# Antibody substitutions against a Chitinophaga TPR repeat-containing protein

Target sequence: MLNMVLELSPNDGVAYNNRGYVKYKKNDLKEALKDIERAIKYYPANSYAFRNRALIYFAMKQPDKACVDLQRAIQLGFTPMYGNEVQELLEKHCLLNGTH

Starting antibody Fv: VH: QVQLQQSDAELVKPGASVKISCKASGYIFTENVIHWVKQKPEQGLEWIGYIITVKGNTKYNEKFKGKATLTADKSSSTAYMQLNSLTSEDSAVYFCKMNQEYYWGQGTTLTVSS VL: DIVMTQSQKFMSTSLGNRVSVTCKASQNVKFFVAWFQQKPGQSPKTLIYSLLLRESGVPDRFTGSGSGTDFTLTINNVQSEDLAEYFCQQSRKEPYTFGGGTKLEIK

This is the structural model for those sequences.
Amino acid sequence: MLNMVLELSPNDGVAYNNRGYVKYKKNDLKEALKDIERAIKYYPANSYAFRNRALIYFAMKQPDKACVDLQRAIQLGFTPMYGNEVQELLEKHCLLNGTH
Amino acid sequence: QVQLQQSDAELVKPGASVKISCKASGYIFTENVIHWVKQKPEQGLEWIGYIITVKGNTKYNEKFKGKATLTADKSSSTAYMQLNSLTSEDSAVYFCKMNQEYYWGQGTTLTVSS
Amino acid sequence: DIVMTQSQKFMSTSLGNRVSVTCKASQNVKFFVAWFQQKPGQSPKTLIYSLLLRESGVPDRFTGSGSGTDFTLTINNVQSEDLAEYFCQQSRKEPYTFGGGTKLEIK
Repeated sequence: MLNMVLELSPNDGVAYNNRGYVKYKKNDLKEALKDIERAIKYYPANSYAFRNRALIYFAMKQPDKACVDLQRAIQLGFTPMYGNEVQELLEKHCLLNGTH
Repeated sequence: QVQLQQSDAELVKPGASVKISCKASGYIFTENVIHWVKQKPEQGLEWIGYIITVKGNTKYNEKFKGKATLTADKSSSTAYMQLNSLTSEDSAVYFCKMNQEYYWGQGTTLTVSS
Repeated sequence: DIVMTQSQKFMSTSLGNRVSVTCKASQNVKFFVAWFQQKPGQSPKTLIYSLLLRESGVPDRFTGSGSGTDFTLTINNVQSEDLAEYFCQQSRKEPYTFGGGTKLEIK
């Protein structure tokens, strides 16, 4: 279904984000990352796409990149929109100068 | 290049209401959080609240409950703040800003005087 | 409410110098700190978010640092366009609160 949507609307950032998340859930991390990169290209203010890329980066054992993406998701308004998940991930997994 | 364009300055009498607009442009409008901030001259900044423009959900600083009402029109990408029962304490510059720490509007000066 | 305190209301410096604007939170706000610049007659502009991250277009001579309650905005190689007031803000806990501001003068 998502592949067919993207064949008809190849610049649909929301569709790329959703397909990237599905690929992430299937542990297809390299292809998931490619889809999320396109999602961000076409909808750069999508806080959920940065949350998804952070999850992919955690699974790829790249926590520094994941933590940058979580902070961007917060900046883009993730918490009011979707709740505390990103804030909790940041507080649990991310070490910044001067934080405990 | 995101821009937030606010409505013009207002001069109003005590007891009146005013509605300040904040129009977003140059941005893909699907999931926007618009915050409102009050700045009195020589005094810091106060967070008023936010509205999630696509859903209409609001959150208010308790100080501004009953004073401010936040609304949005998704079709015009415009957020609104209505201020009620105005007093001289409401004289300030009011800013809208997109998302928690991102873009700021140019400000709307409100003057409440007799 | 979490109180954000900027103890220095005014600072004065010369071109090329390094200055540090400080901010203290009444509770641990972790990395949920932003810094804003407000030039005379203008609206605020975001410089730093999430303690350390520069907003797009912000020169790298602006840096953020700190711990859960003590935060610093450092301006290296101060330029004439840095004449402004600088505010910190916490966004860990509602209501979001701002510091009182620090006005930077350039001699």

The site on this TPR repeat-containing protein is mostly helical, running from Q71 to E91, with loop residues such as Y43, A45 and L96 around it. Antibody residues are marked HC (heavy chain) or LC (light chain) and numbered sequentially along each chain; unmarked residues belong to the target.

All structures and effects here are a model's predictions, plausible but unmeasured. Each candidate is built from and compared with the reference, the best design so far.

## The light-chain loops and the P80 patch

Problem: What does LC S50->D in CDR-L2 do to the starting design?

Solution: It ranks far worse. The serine rests against Q71, whereas the aspartate candidate yields no reliable pose. This spot may have little tolerance for added bulk or charge.

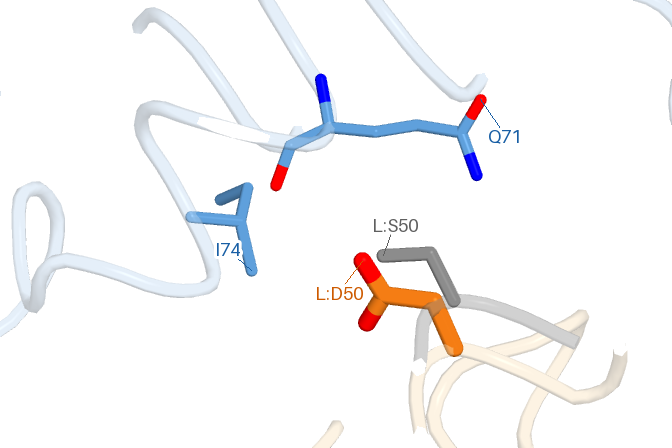
LC S50->D near Q71 and I74, with the old side chain gray, the new one orange and target residues blue. Throughout, dashed lines are the polar contacts of just the one model drawn; a bond that most other predictions lack is treated as absent in the text.

Problem: How does LC K30->H/F31->L in CDR-L1 fare?

Solution: This candidate is a better predicted binder and becomes the reference. LC H30 still lies against E91, LC L31 keeps the phenylalanine's hydrophobic contacts with L90 and L96, and HC V33 gains M81. These largely unchanged contacts do not show which substitution helps.

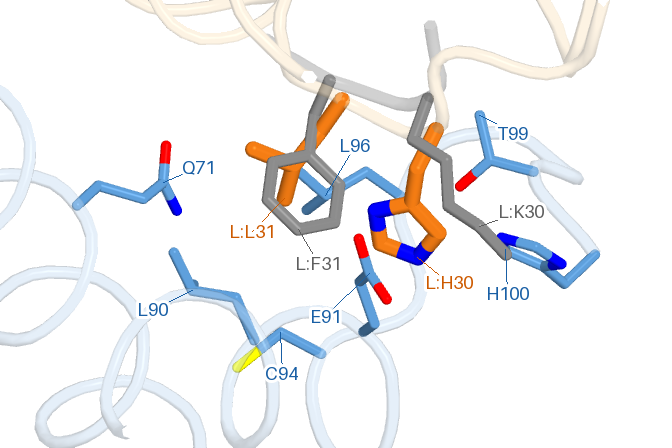
LC K30->H/F31->L near L90, E91 and L96.

Problem: What follows from HC Y50->F in CDR-H2 with LC R92->N in CDR-L3?

Solution: The pair ranks far worse, with no dependable pose. In the reference, HC Y50 leans on P80, while LC R92 forms a salt bridge with E91 and hydrogen-bonds through its backbone to Q87. Phenylalanine keeps the ring but asparagine loses the charge, making the latter the likelier, though unproven, cause.

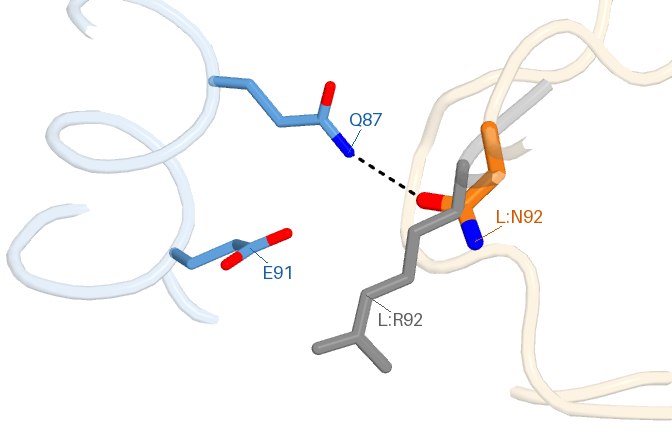
LC R92->N beside Q87 and E91.

Problem: What is the effect of HC Y27->H/Y50->L, in CDR-H1 and CDR-H2?

Solution: The ranking is about level, so the reference stays. HC Y27 only grazes P44, and histidine finds no lasting partner. HC L50 still covers P80, joined by HC K59, while LC L31 loses L96. Covering the proline apparently needs no aromatic ring.

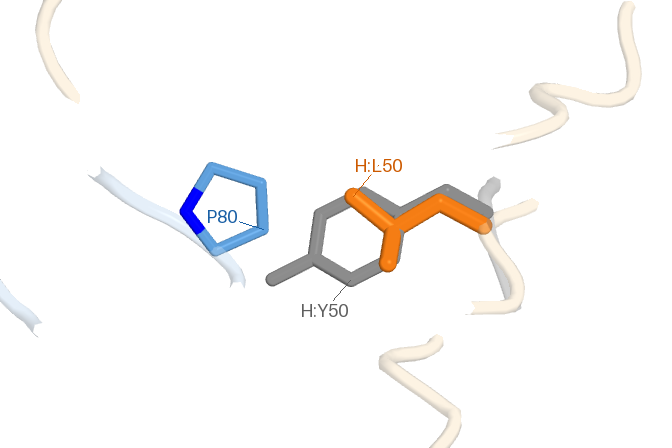
HC Y50->L beside P80.

Problem: What happens with LC R92->H alone?

Solution: It is a poorer predicted binder. The backbone hydrogen bond to Q87 survives, but the salt bridge to E91 becomes an ordinary hydrogen bond. Histidine is shorter and mostly neutral, which suggests that E91 prefers a long, positive partner.

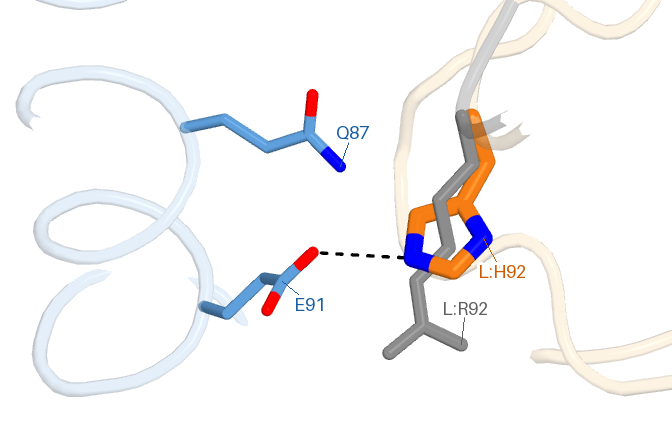
LC R92->H beside Q87 and E91.

## The heavy-chain loops and the Q71–L76 stretch

Problem: How does HC F29->D/Y102->F, in CDR-H1 and CDR-H3, compare?

Solution: It ranks about the same and is not kept. Neither residue at HC 29 touches the target steadily, and HC F102 gives up the tyrosine's contact with Q75. LC Y49 loses its hydrogen bond to Q75 and LC L31 loses L96, while LC H30 gains L95. These contacts may be peripheral.

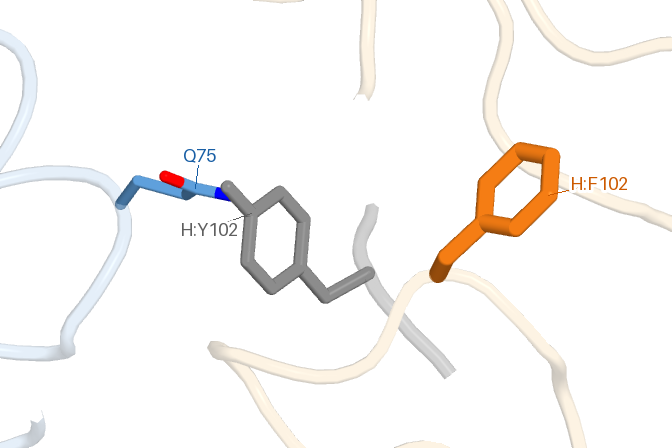
HC Y102->F beside Q75.

Problem: What does HC Y50->N/I52->W do in CDR-H2?

Solution: The candidate ranks worse. HC N50 only brushes P80, though HC W52 extends the isoleucine's contact with M81 to Y82. Since leucine is tolerated at HC 50, losing nonpolar cover on P80 is a plausible cause, but the bulky tryptophan could also contribute.

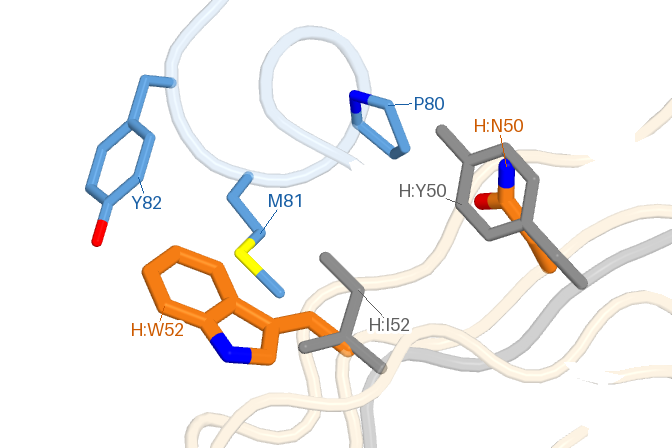
HC Y50->N/I52->W beside P80, M81 and Y82.

Problem: What results from combining HC F29->N with LC S50->K?

Solution: Predicted binding is far poorer. HC N29 newly touches Y43 and A45, and LC K50 reaches past Q71 to I74. However, LC F32 loses I74 and LC Y49 its bond to Q75. The lysine may crowd its neighbor; with the aspartate result, this argues for a small, neutral residue at LC 50.

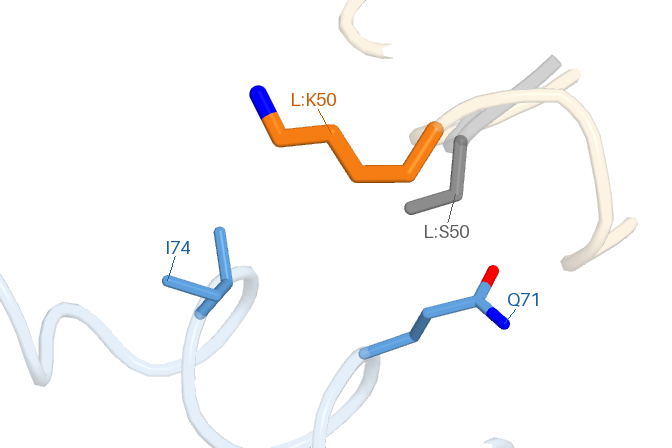
LC S50->K beside Q71 and I74.

Problem: How does HC Y102->F fare with LC N28->Y in CDR-L1?

Solution: The rank hardly moves, and the reference stands. LC 28 stays clear of the target, and HC F102 again lets go of Q75. HC Q100 gains L76 and LC H30 gains L90, while LC Y49 loses its Q75 bond and LC L52 loses L96.

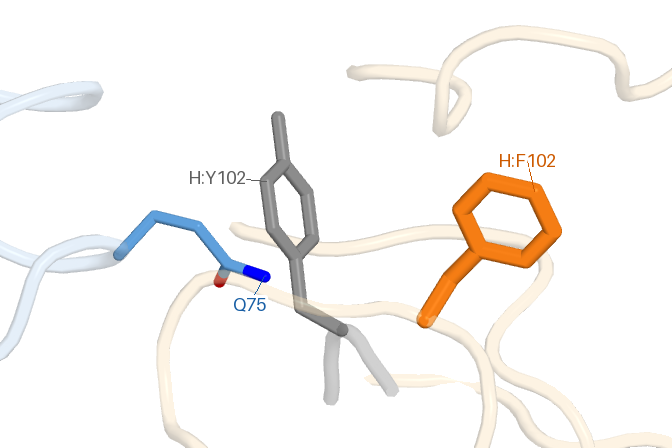
HC Y102->F next to Q75.

Problem: What does HC Y102->F do by itself?

Solution: Predicted binding is essentially unchanged, so it is not adopted. Its contact with Q75 disappears, as does that of LC L52 with L96. The tyrosine's hydroxyl therefore seems to contribute little.

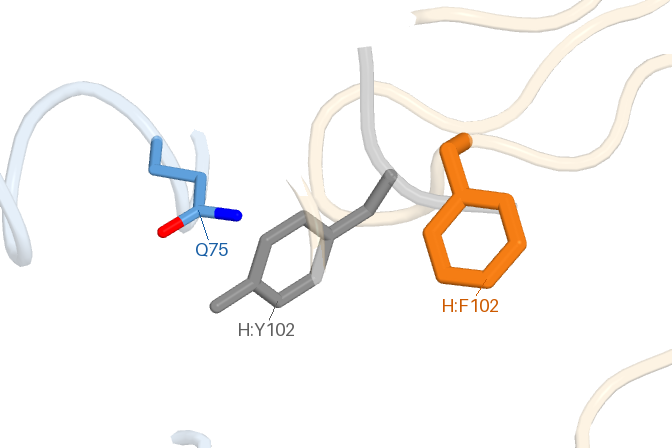
HC Y102->F and the nearby Q75.

Problem: What comes of HC Y27->L/N99->I, in CDR-H1 and CDR-H3?

Solution: This is a poorer predicted binder. HC L27 loses the faint contact with P44. HC 99 moves from L76 to G77, and HC Q100 picks up L76. Since an earlier change at HC 27 is tolerated, suspicion falls on the branched, nonpolar isoleucine, whose side chain cannot hydrogen-bond to the nearby target backbone.

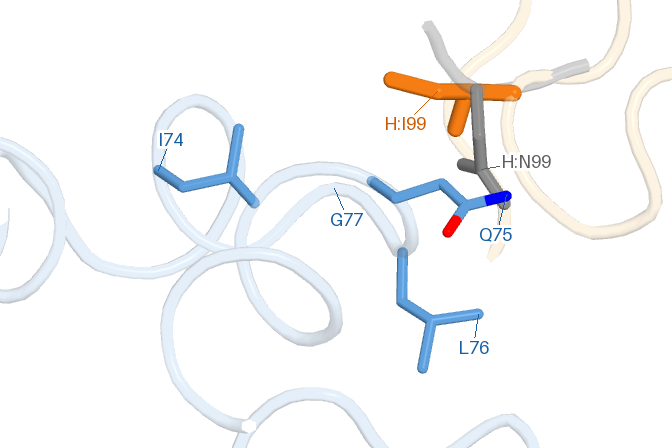
HC N99->I beside I74, Q75, L76 and G77.

## The surface from I74 to E91

Problem: What is the outcome of HC T30->I/V33->W in CDR-H1?

Solution: It ranks far worse, and no convincing pose emerges. In the reference, HC T30 just skims Y43, while HC V33 sits against P80 and M81. Tryptophan may be too large for that space, although neither substitution is tested alone.

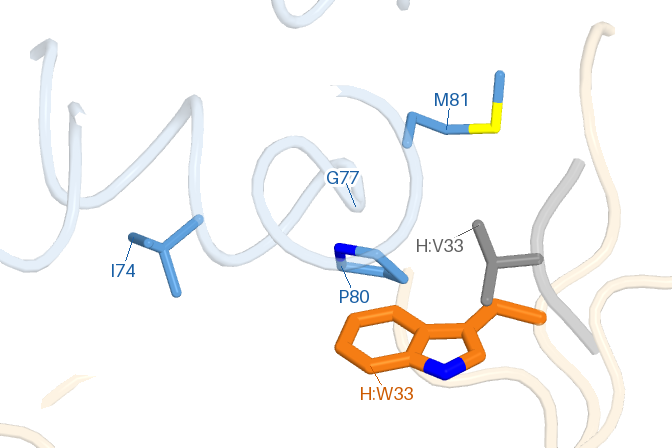
HC V33->W near I74, G77, P80 and M81.

Problem: How does LC N28->I/F32->V in CDR-L1 compare?

Solution: The result is a far poorer predicted binder. LC 28 remains out of contact. LC F32 spans I74, Q87, L90 and E91, but valine only grazes the first two; the pose shifts and LC Y49 loses its Q75 bond. Removing the ring probably leaves this surface unfilled.

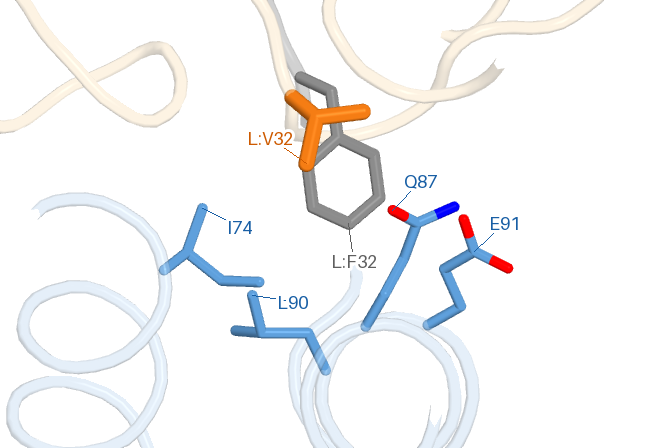
LC F32->V beside I74, Q87, L90 and E91.

Problem: What does HC N99->Q do in CDR-H3?

Solution: It ranks better and becomes the reference. Asparagine simply rests on L76. Glutamine hydrogen-bonds to the backbone of I74 and Q75, and its own backbone bonds to Q75. HC Q100 now lies on L76 and bonds to its backbone, while LC Y49 loses its Q75 bond. The extra methylene likely brings the amide within reach of exposed backbone groups at the helix end.

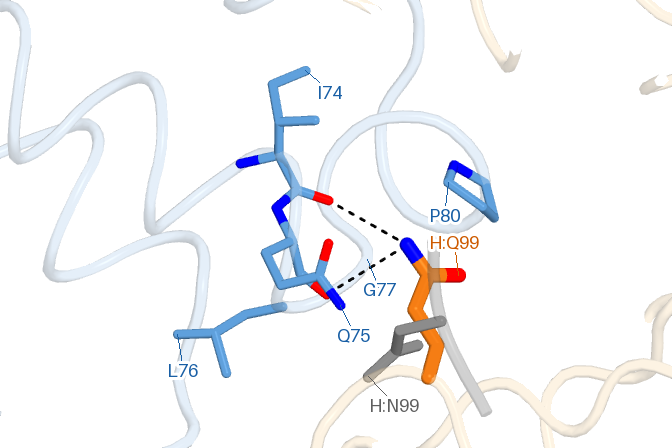
HC N99->Q beside I74, Q75, L76 and G77.

Problem: What follows from HC Q100->H in CDR-H3 with LC F32->Y?

Solution: The combination ranks far worse, without a trustworthy pose. It alters both the glutamine bonded to the L76 backbone and the ring spanning I74, Q87, L90 and E91. This candidate cannot separate their effects.

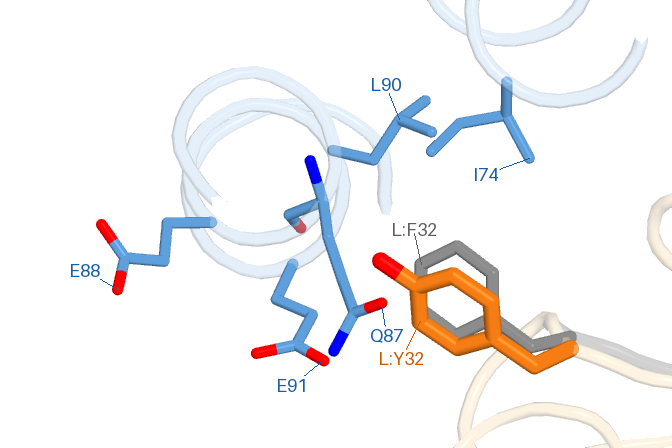
LC F32->Y overlaid on the reference pose, near I74, Q87, L90 and E91.

Problem: How does LC F32->Y fare alone?

Solution: It too ranks far worse and gives no reliable pose, so one added hydroxyl is enough for a large loss. The space against I74, Q87, L90 and E91 may suit phenylalanine too closely to accept a longer, polar tip.

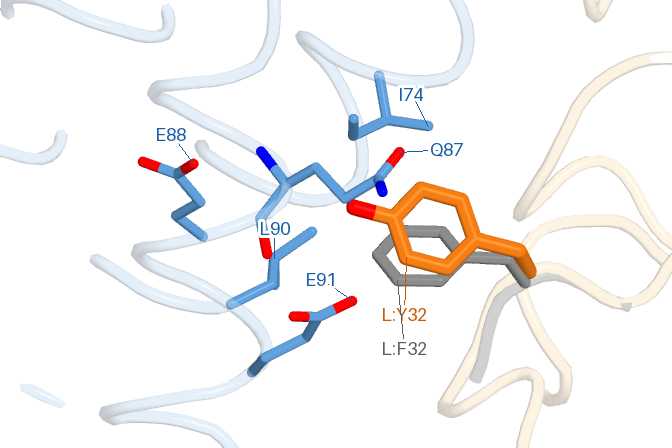
LC F32->Y superimposed on the reference pose, beside I74, Q87, L90 and E91.

Problem: What is the effect of HC E31->D/I52->V, in CDR-H1 and CDR-H2?

Solution: Predicted binding is better, and this becomes the reference. Both shorter side chains keep their partners: M81 for HC D31, and P80 and M81 for HC V52. HC F29 gains A45 and HC K55 gains M81 and Y82, though HC Q100 loses its bond to the L76 backbone. The trimming may let both loops settle closer, but neither substitution can be credited alone.

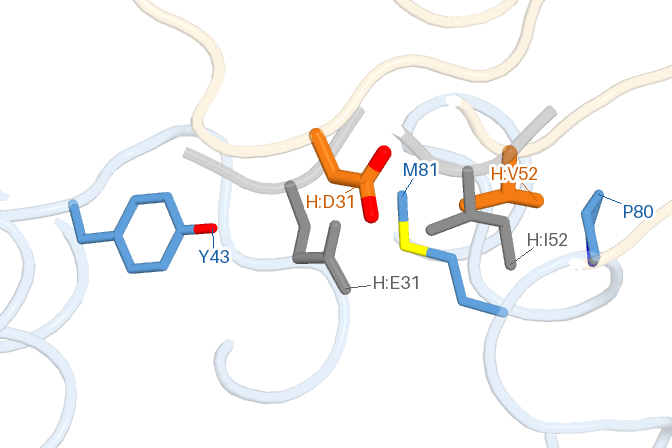
HC E31->D/I52->V near Y43, P80 and M81.

Problem: What does HC Q100->H with LC F32->Y do on this reference?

Solution: Again it ranks far worse. HC H100 keeps L76 and adds A45, but lacks the backbone bond to Q75. LC Y32 keeps Q87 and hydrogen-bonds to E91, yet loses L90, which LC L31 picks up. HC F29 loses A45, HC V52 loses M81 and HC K55 loses Y82. The new hydrogen bond apparently cannot make up for the disturbed fit.

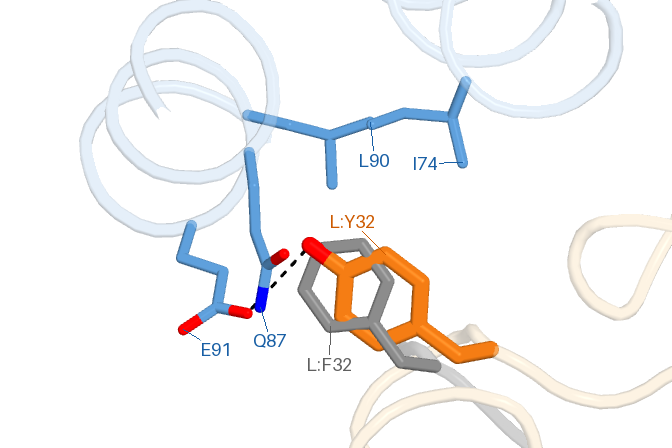
LC F32->Y beside I74, Q87, L90 and E91.

## What this target wants

The best design carries HC E31->D/I52->V/N99->Q and LC K30->H/F31->L. It ranks far better than the start, and its predicted interface is moderately confident.

Final antibody Fv: VH: QVQLQQSDAELVKPGASVKISCKASGYIFTDNVIHWVKQKPEQGLEWIGYIVTVKGNTKYNEKFKGKATLTADKSSSTAYMQLNSLTSEDSAVYFCKMQQEYYWGQGTTLTVSS VL: DIVMTQSQKFMSTSLGNRVSVTCKASQNVHLFVAWFQQKPGQSPKTLIYSLLLRESGVPDRFTGSGSGTDFTLTINNVQSEDLAEYFCQQSRKEPYTFGGGTKLEIK

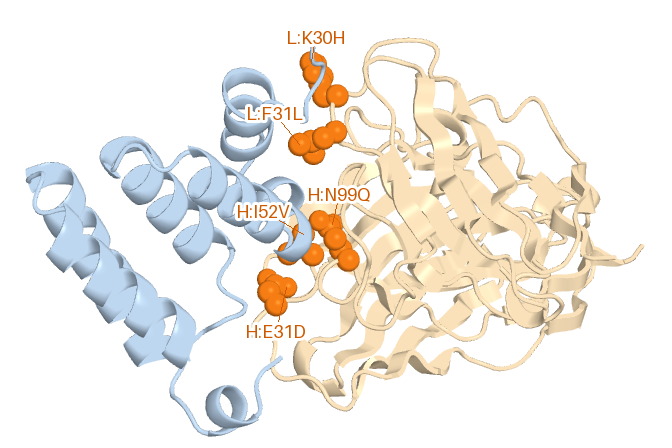
The whole final complex, with the target pale blue, the binder pale orange and side chains that differ from the start as orange spheres.

On the light chain, the predictions favor phenylalanine at LC 32 against Q87, L90 and E91, arginine at LC 92 for the E91 salt bridge, and a small, neutral serine at LC 50 beside Q71. Histidine and leucine at LC 30 and 31 are favored as a pair.

On the heavy chain, they favor glutamine at HC 99, reaching the I74 backbone, with HC Q100 alongside on L76. Around P80 and M81 they favor valines at HC 33 and 52, aspartate at HC 31, and tyrosine or leucine at HC 50. HC 27, HC 102 and LC 28 appear more forgiving.

The clearest things to avoid are tyrosine at LC 32, aspartate at LC 50 and losing the charge at LC 92. Evidence from paired substitutions also argues against valine at LC 32, lysine at LC 50, asparagine at HC 50, isoleucine at HC 99 and tryptophan at HC 33 or 52.